# A nanobody against the sulfurtransferase TusB

## The starting interface

The starting design is a 125-residue nanobody (VHH) that sits across helices and a strand of its target, the sulfurtransferase TusB from Gammaproteobacteria. All structures and binding effects here are computed rather than measured.

Target sequence: MTLHLIQRSPFSNSALKDCLNIIDSQDSILLMEDGVYGLQHSLMQQTKLTAYALQEDMTARGLTSKNSIKEIDYCEFVNLCSQHQHVISWY

Starting design: QVQLQESGGGLVQAGGSLRLSCAASGRISSNATLGWFRKAPGKEREFVAAIKLKRDKTYYADSVKGRFAFSRDNAKNTVYLQMNSLKPEDTAVYYCVALGEEKESPRGYLLEIYWGQGTQVTVSS

A model of the two together, with the target as the first chain:
Amino acid sequence: MTLHLIQRSPFSNSALKDCLNIIDSQDSILLMEDGVYGLQHSLMQQTKLTAYALQEDMTARGLTSKNSIKEIDYCEFVNLCSQHQHVISWY
Amino acid sequence: QVQLQESGGGLVQAGGSLRLSCAASGRISSNATLGWFRKAPGKEREFVAAIKLKRDKTYYADSVKGRFAFSRDNAKNTVYLQMNSLKPEDTAVYYCVALGEEKESPRGYLLEIYWGQGTQVTVSS
Repeated sequence: MTLHLIQRSPFSNSALKDCLNIIDSQDSILLMEDGVYGLQHSLMQQTKLTAYALQEDMTARGLTSKNSIKEIDYCEFVNLCSQHQHVISWY
Repeated sequence: QVQLQESGGGLVQAGGSLRLSCAASGRISSNATLGWFRKAPGKEREFVAAIKLKRDKTYYADSVKGRFAFSRDNAKNTVYLQMNSLKPEDTAVYYCVALGEEKESPRGYLLEIYWGQGTQVTVSS
């Protein structure tokens, strides 16, 4: 199981698209930094994977969570990292 | 490669204080996160506290807020966890963790995660 960190906006960068092309069905996605703009992108509507978004990055950008994407704080982020075999960042 | 060495654990009565240390050897990114987890018998490992090194921003589990505090010594590459008003429920092995460097890989940038060996904290009633 791998946790994928999306750190760039899907509106200006291919990070999310590239991740989704190679992601396994048992992996999870975390939107952080500018990657939280993925909350507004159709690519996140098409995925059935477990997905999270970092609360502090959403708040800094005035974003609200979608029903299928869990808002987590930094404590929960550190926990998620510790619970996955691998953590991969996408820029 | 990073190695983490915890120290400062021990036996203390309820209401007492302990100061944990985590010394890092090797290179730690200025963007790293250092943290503490704890494992009590019969319980899952749980998050205690973390610090983002770049801006010294600290995060605490709700169960320890107001009682535990981070500090660090940049010259010694060491972080500290001051634990005050200790309770029997704080009894656990405490592990230092580092979310360290990202390394380029075929599938993106791999985040290196390092764990210490643990230090026992025992709080008697």

Numbering is sequential along each chain, and residues are the binder's unless marked as the target's. T33 in CDR1 and K52 and Y59 in CDR2 gather around target Y74, with the CDR2 pair also reaching target E56. Framework residues F37, F47 and W115 cover the target helix bearing C75, V78, N79 and S82. In CDR3, L99 and I113 rest on target C81, while Y109 and L111 pair backbone to backbone with target S89 and V87.

Each design adds mutations to the parent sequence, meaning the best one so far.

## The CDR loops around the site

Y59L+R107Q replaces a CDR2 tyrosine that hydrogen-bonds to target E56 and leans on target Y74, and a CDR3 arginine that only grazes target I88, W90 and their neighbours. Against the parent, the variant is predicted to bind far more weakly. No reliable pose emerges. Leucine lacks both ring and hydroxyl, a plausible cost, though R107Q may contribute.

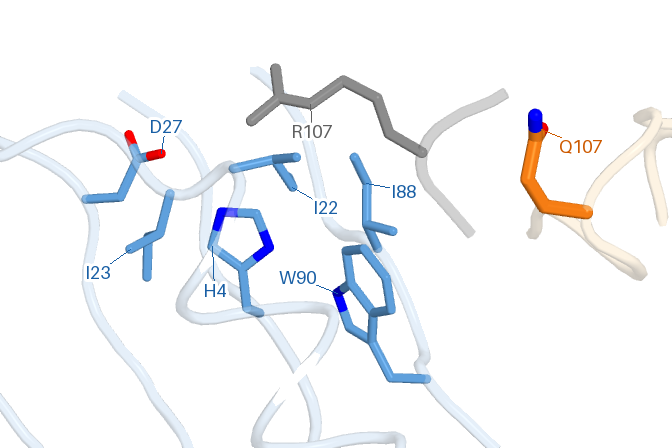
R107Q, laid onto the parent's pose near target H4, I22, D27, I88 and W90, with the old side chain gray, the new one orange and the target's residues blue. These views use one predicted model apiece and draw its polar contacts as dashes; the text goes by what most predictions agree on, which may be fewer bonds.

K52Y+Y59G+E102L changes both CDR2 partners of target E56, along with a CDR3 glutamate that hydrogen-bonds to target S89 and Y91. If these mutations were made, binding would probably be severely compromised. The placement is uncertain, but removing polar partners from both ends of the site is a likely cause.

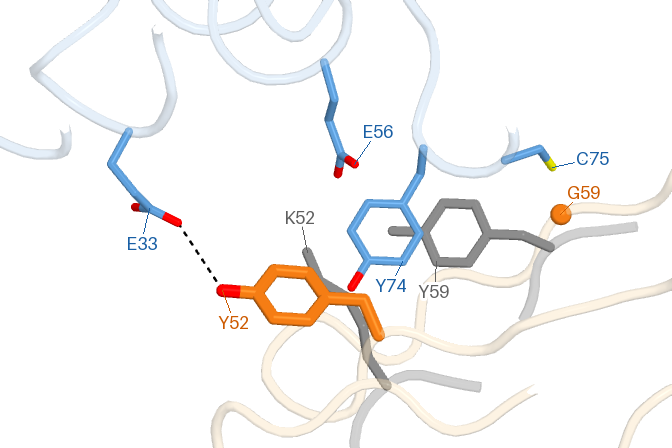
K52Y and Y59G with target E33, E56, Y74 and C75.

L99A+Y109W, in CDR3, shrinks the leucine on target C81 and enlarges the ring lying against target S89 and Y91. Predicted affinity stands far below that of the parent. With no dependable structure, lost hydrophobic cover at 99 and crowding at 109 both remain possible.

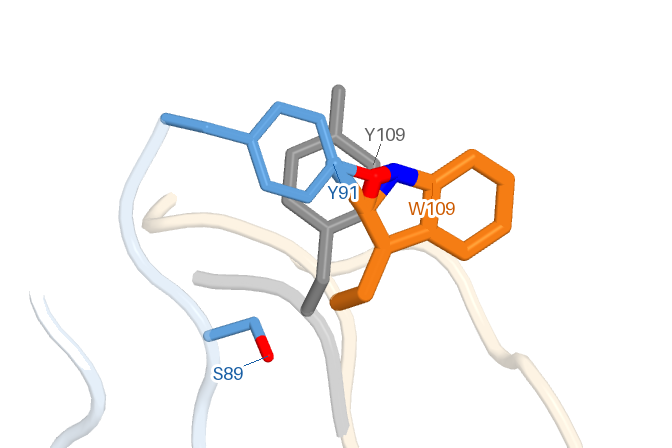
Y109W with target S89 and Y91.

K57H+L99T+L111V alters a CDR2 lysine that brushes target E56 and the leucines on target C81 and V87. The variant's affinity is estimated to be much lower than the parent's. Its pose is unresolved; shorter, β-branched side chains may fail to reach the surface the leucines cover.

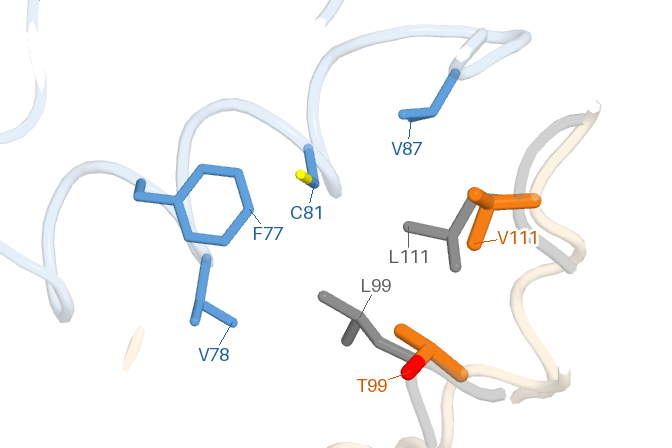
L111V and L99T with target F77, V78, C81 and V87.

Y59F+Y109F+L110V removes the hydroxyls from the tyrosines beside target E56 and Y91, and shortens a CDR3 leucine that skims target H86, V87 and I88. Within the binder, these changes decrease predicted affinity. No pose can be trusted, but phenylalanine cannot supply Y59's hydrogen bond to target E56, which may matter.

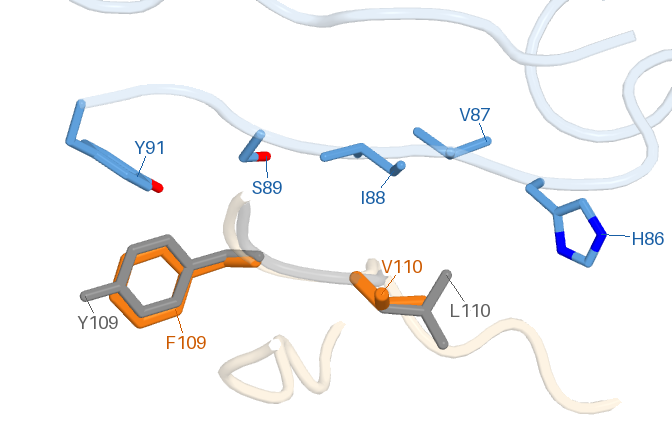
Y109F and L110V with target H86, V87, I88, S89 and Y91.

T33N+K57S+L110M replaces the CDR1 threonine that hydrogen-bonds to and rests on target Y74, plus the peripheral K57 and L110. The variant is expected to associate far less readily than the parent. It has no settled pose either. T33 has the most contact to lose, making it a reasonable but unproven suspect.

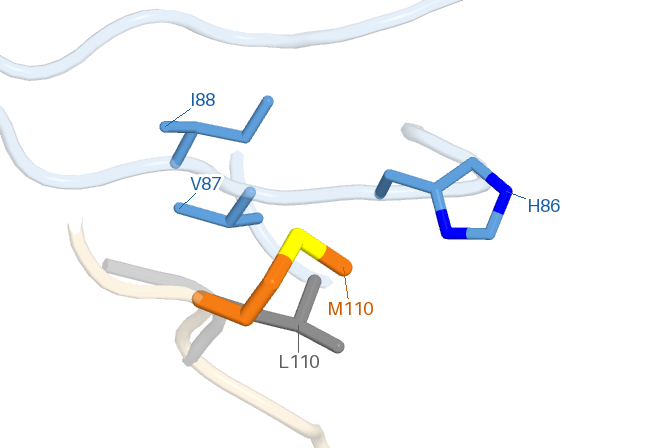
L110M with target H86, V87 and I88.

## CDR2 and the target's acidic patch

K52R+G108S changes the lysine that forms a salt bridge with target E56 and lies on target Y74, and a CDR3 glycine with only glancing contact to target I88 and S89. Against the parent, the variant is predicted to bind far more tightly, and it becomes the new parent sequence.

R52 stays on target Y74 and forms salt bridges with target E33, E56 and D57, while S108 settles against target W90. The pose shifts: K54 reaches target E33 and N31 hydrogen-bonds to target Y91, as E102 loses its hydrogen bonds. Arginine's broad guanidinium group can serve several carboxylates at once, which probably suits this patch, although the two mutations are not separated.

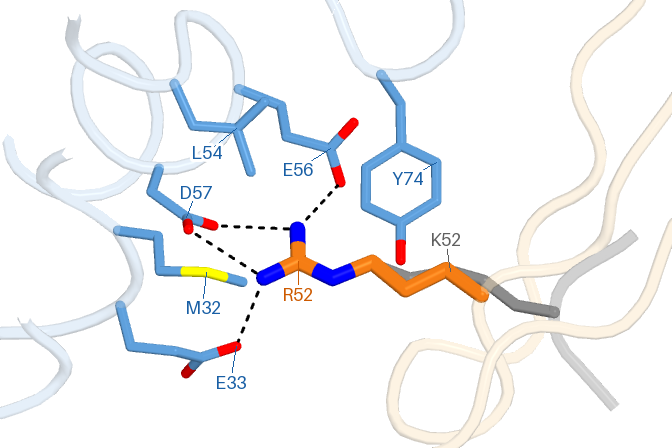
K52R with target M32, E33, L54, E56, D57 and Y74.

R107Y+Y109A acts on CDR3. In the shifted pose, R107 has a salt bridge to target D18 and a backbone hydrogen bond to target Y91, on which Y109 also rests. If these mutations were made, binding would probably be about unchanged, so the parent stays. The salt bridge and ring contact disappear, but both backbone bonds survive, suggesting that the main chain matters more here.

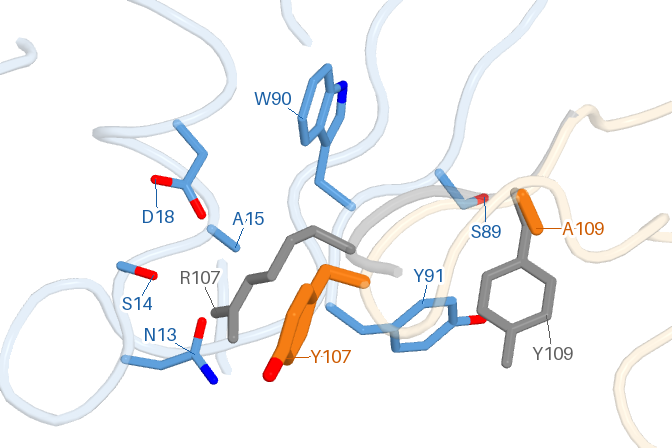
R107Y and Y109A with target D18, S89, W90 and Y91.

R52N+R55W replaces the arginine in the acidic patch and a second CDR2 arginine, which pairs with target E33 but lies close to the like-charged target R61. Predicted affinity stands far below the parent's. N52 hydrogen-bonds to target Y74 and W55 rests on target E33, but neither is charged. K57 picks up target E56, apparently too little to replace the lost salt bridges.

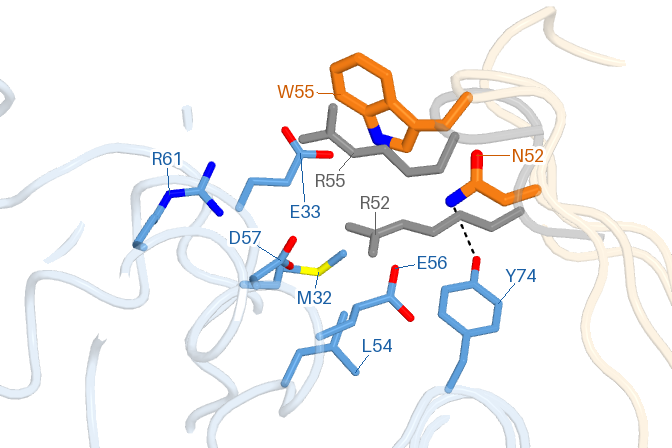
R52N and R55W with target E33, E56, D57, R61 and Y74.

R52F+S108D again changes the arginine among the target's acids, now with the serine on target W90. Affinity is estimated to be much lower than the parent's. F52 keeps only the contact with target Y74, and D108 lies against target I88 and W90. Although R55 and K57 engage target E56, a ring probably serves the acids poorly, and a carboxylate beside hydrophobic residues may add a penalty.

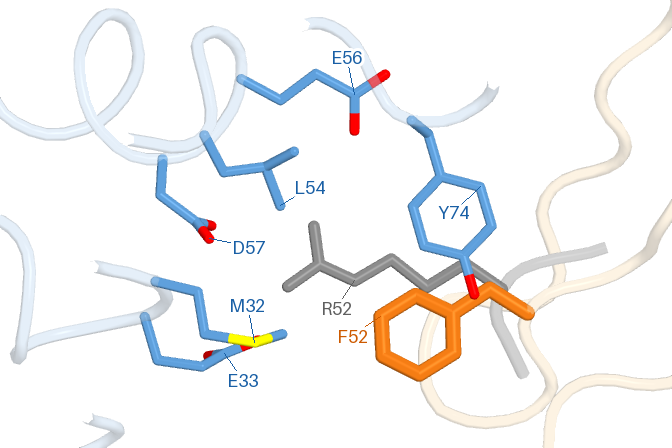
R52F with target E33, E56, D57 and Y74.

R52K+L110V returns lysine to the acidic patch and trims the leucine that skims target V87 and I88. These changes sharply decrease predicted affinity, and no reliable pose is found. Positive charge alone may be insufficient at 52, though L110V could share the blame.

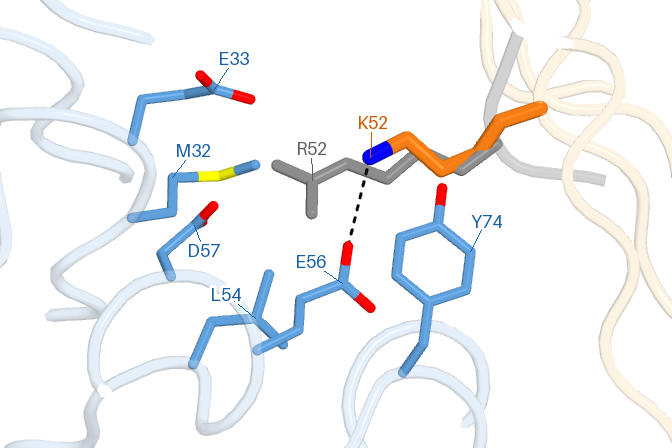
R52K with target E33, E56, D57 and Y74.

## Contacts along the target's helices and strand

T33R+Y109N+L111V changes the threonine bonded to target Y74, the ring on target Y91 and the leucine spanning target C81 and V87. The variant is expected to associate far less readily than the parent. R33 lies on target Y74 and F77 without the hydrogen bond, V111 no longer reaches target C81, and F37 and F47 lose contacts with the target helix. The backbone pairing persists, so poorer seating on the helix is a likely explanation.

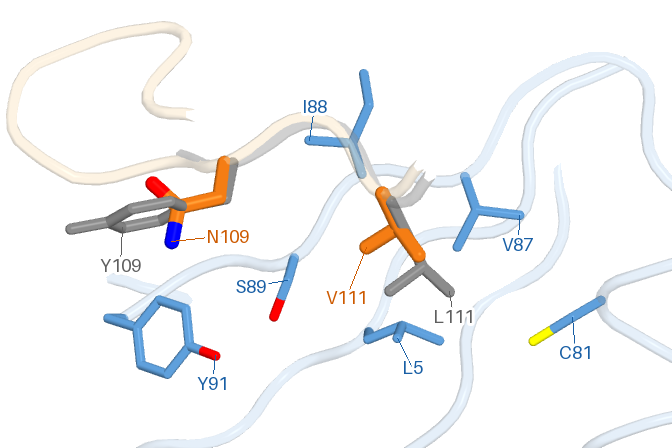
Y109N and L111V with target C81, V87, S89 and Y91.

R55Y+I113M replaces the arginine between target E33 and R61, and a CDR3 isoleucine on target C81 and S82. Against the parent, the variant is predicted to bind more tightly, and both mutations are carried forward. Y55 hydrogen-bonds to target E33 and rests against it, while M113 touches only target S82. Keeping a partner for the acid while removing repulsion from target R61 may explain the gain, but I113M could also contribute.

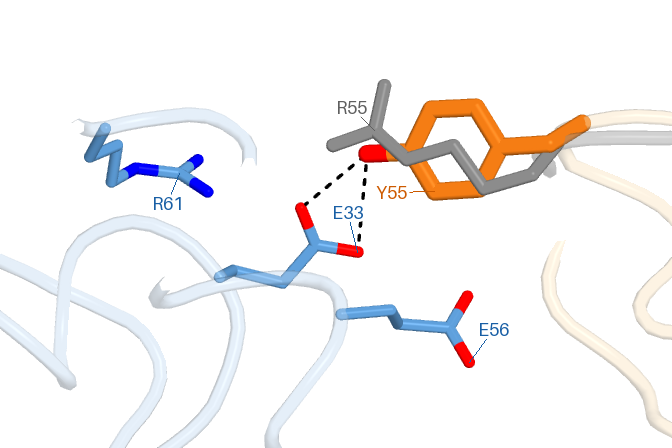
R55Y with target E33, E56 and R61.

R52K+E104K+L110A combines a change in the acidic patch with two at CDR3 residues that lightly touch target I88. If these mutations were made, binding would probably be badly compromised. K104 now lies on target I88 and A110 remains peripheral. K52 retains target E56 but not E33 or D57, and K54 also loses target E33. This supports the inference that the network depends on arginine's reach and shape.

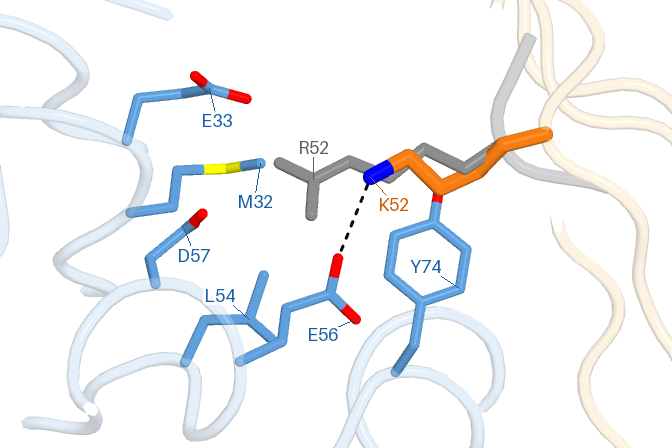
R52K with target E33, E56, D57 and Y74.

Y109S+E112K removes the ring on target Y91 and reverses a CDR3 charge that has no steady target contact. Predicted affinity stands about level with the parent's, and the parent is kept. S109 preserves the backbone bond to target S89, and K112 finds no lasting partner. Again the ring looks dispensable.

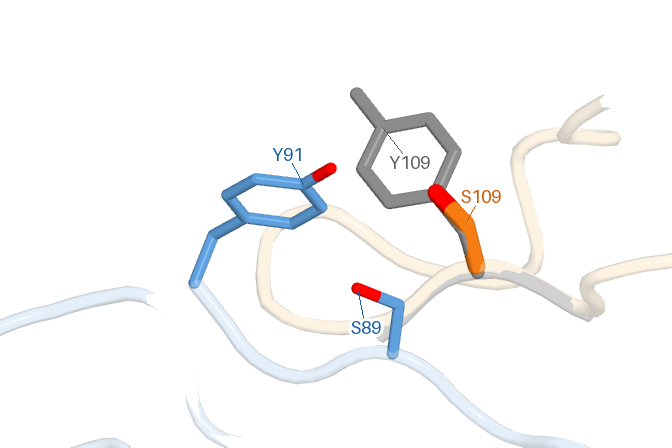
Y109S with target S89 and Y91.

R52V+Y59F+S108V changes both CDR2 residues bonded to target E56, and the serine on target W90. Affinity is estimated to be lower than the parent's. V52 and F59 still touch target Y74, and V108 touches target W90, but the polar links from 52 and 59 are gone, as is T33's hold on target Y74. Hydrophobic contact seems unable to replace them. The contacts do not explain why this drop is smaller than with other replacements of R52.

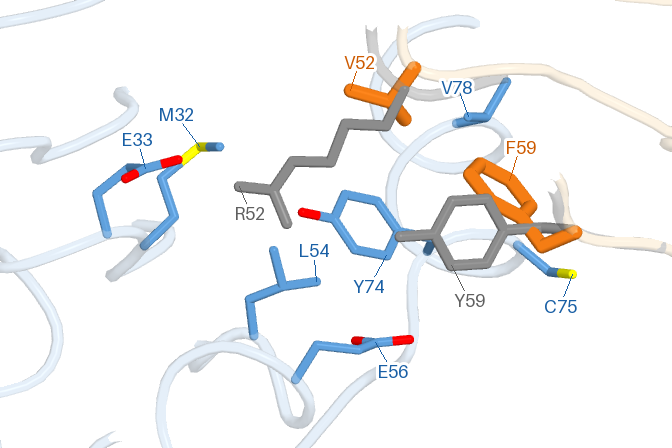
R52V and Y59F with target E33, E56, Y74 and V78.

Y109S+L110P+E112K repeats the changes to the ring on target Y91 and the unengaged glutamate, adding proline in place of the leucine that skims target V87 and I88. These changes increase predicted affinity, and all are carried forward. S109 keeps its backbone bond, P110 makes little contact, and N31 regains a hydrogen bond to target Y91 that was lost with R55Y+I113M.

Because Y109S+E112K alone is neutral, L110P makes the difference in this background. Proline restricts backbone rotation and may hold its neighbours in the shape needed to pair with the target strand.

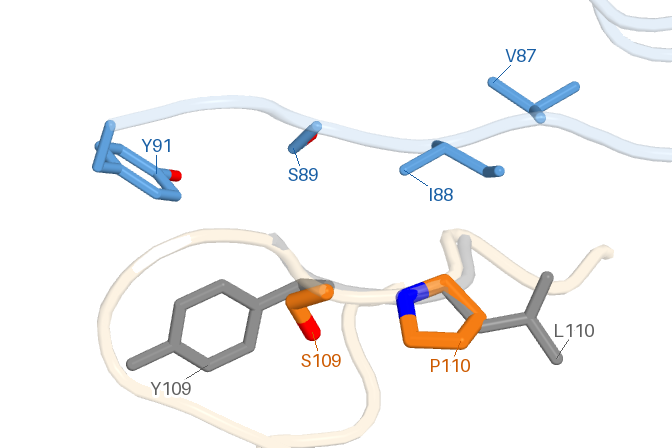
Y109S and L110P with target V87, I88, S89 and Y91.

E101M+R107L+S108G changes a CDR3 glutamate hydrogen-bonded to target S89 and Y91, the arginine engaging target D18, W90 and Y91, and the serine on target W90. The variant is expected to associate far less readily than the parent. M101 rests on target Y91 without hydrogen bonds, L107 loses the salt bridge and the backbone bond, and neither L107 nor G108 does more than graze target W90. Together these losses probably loosen the loop.

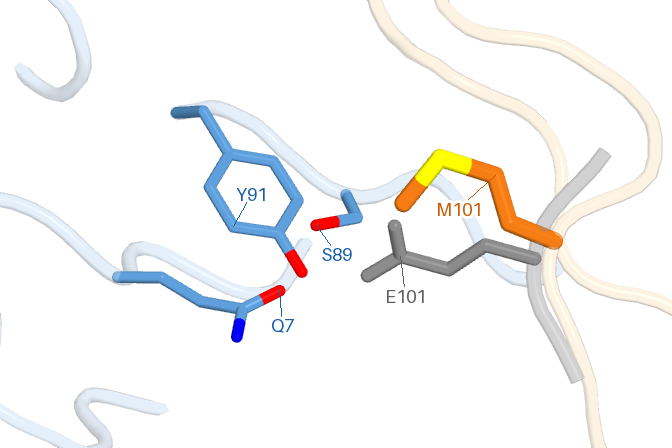
E101M with target Q7, S89 and Y91.

## What the target wants from a binder

The best design overall carries K52R+R55Y+G108S+Y109S+L110P+E112K+I113M. It has a confidently modelled interface and is predicted to bind far more tightly than the starting design.

Final design: QVQLQESGGGLVQAGGSLRLSCAASGRISSNATLGWFRKAPGKEREFVAAIRLKYDKTYYADSVKGRFAFSRDNAKNTVYLQMNSLKPEDTAVYYCVALGEEKESPRSSPLKMYWGQGTQVTVSS

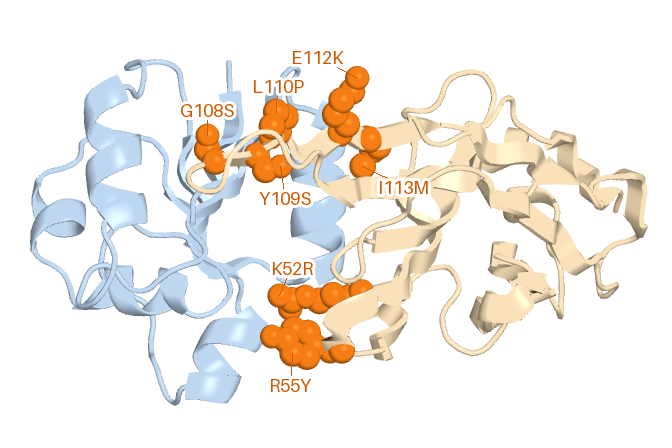
The whole final complex, with the target pale blue, the binder pale orange and side chains that differ from the start as orange spheres.

At the target's acidic patch of E33, E56 and D57, the predictions favor arginine at 52, supported by K54. Every design that replaces R52 fares worse, even with lysine, though each includes other mutations. They also favor neutral hydrogen-bonding side chains nearby: tyrosine at 55 for target E33, tyrosine at 59 for target E56, and threonine at 33 for target Y74.

Over the target helix and the adjoining V87, the favored designs keep hydrophobic cover from F37, F47, L99 and L111. Along the target strand, they keep backbone bonds from 107, 109 and 111. A small side chain suffices at 109, and proline is favored at 110. Around target S89, W90 and Y91, the best design uses a hydrogen-bonding glutamate at 101 and serine at 108, while the salt bridge from R107 to target D18 appears optional.

The predictions weigh against shortening the leucines at 99 and 111, trading polar partners of the target's acids for purely hydrophobic ones, and disturbing the backbone pairing. Positive charge at 55, beside target R61, may also be best avoided.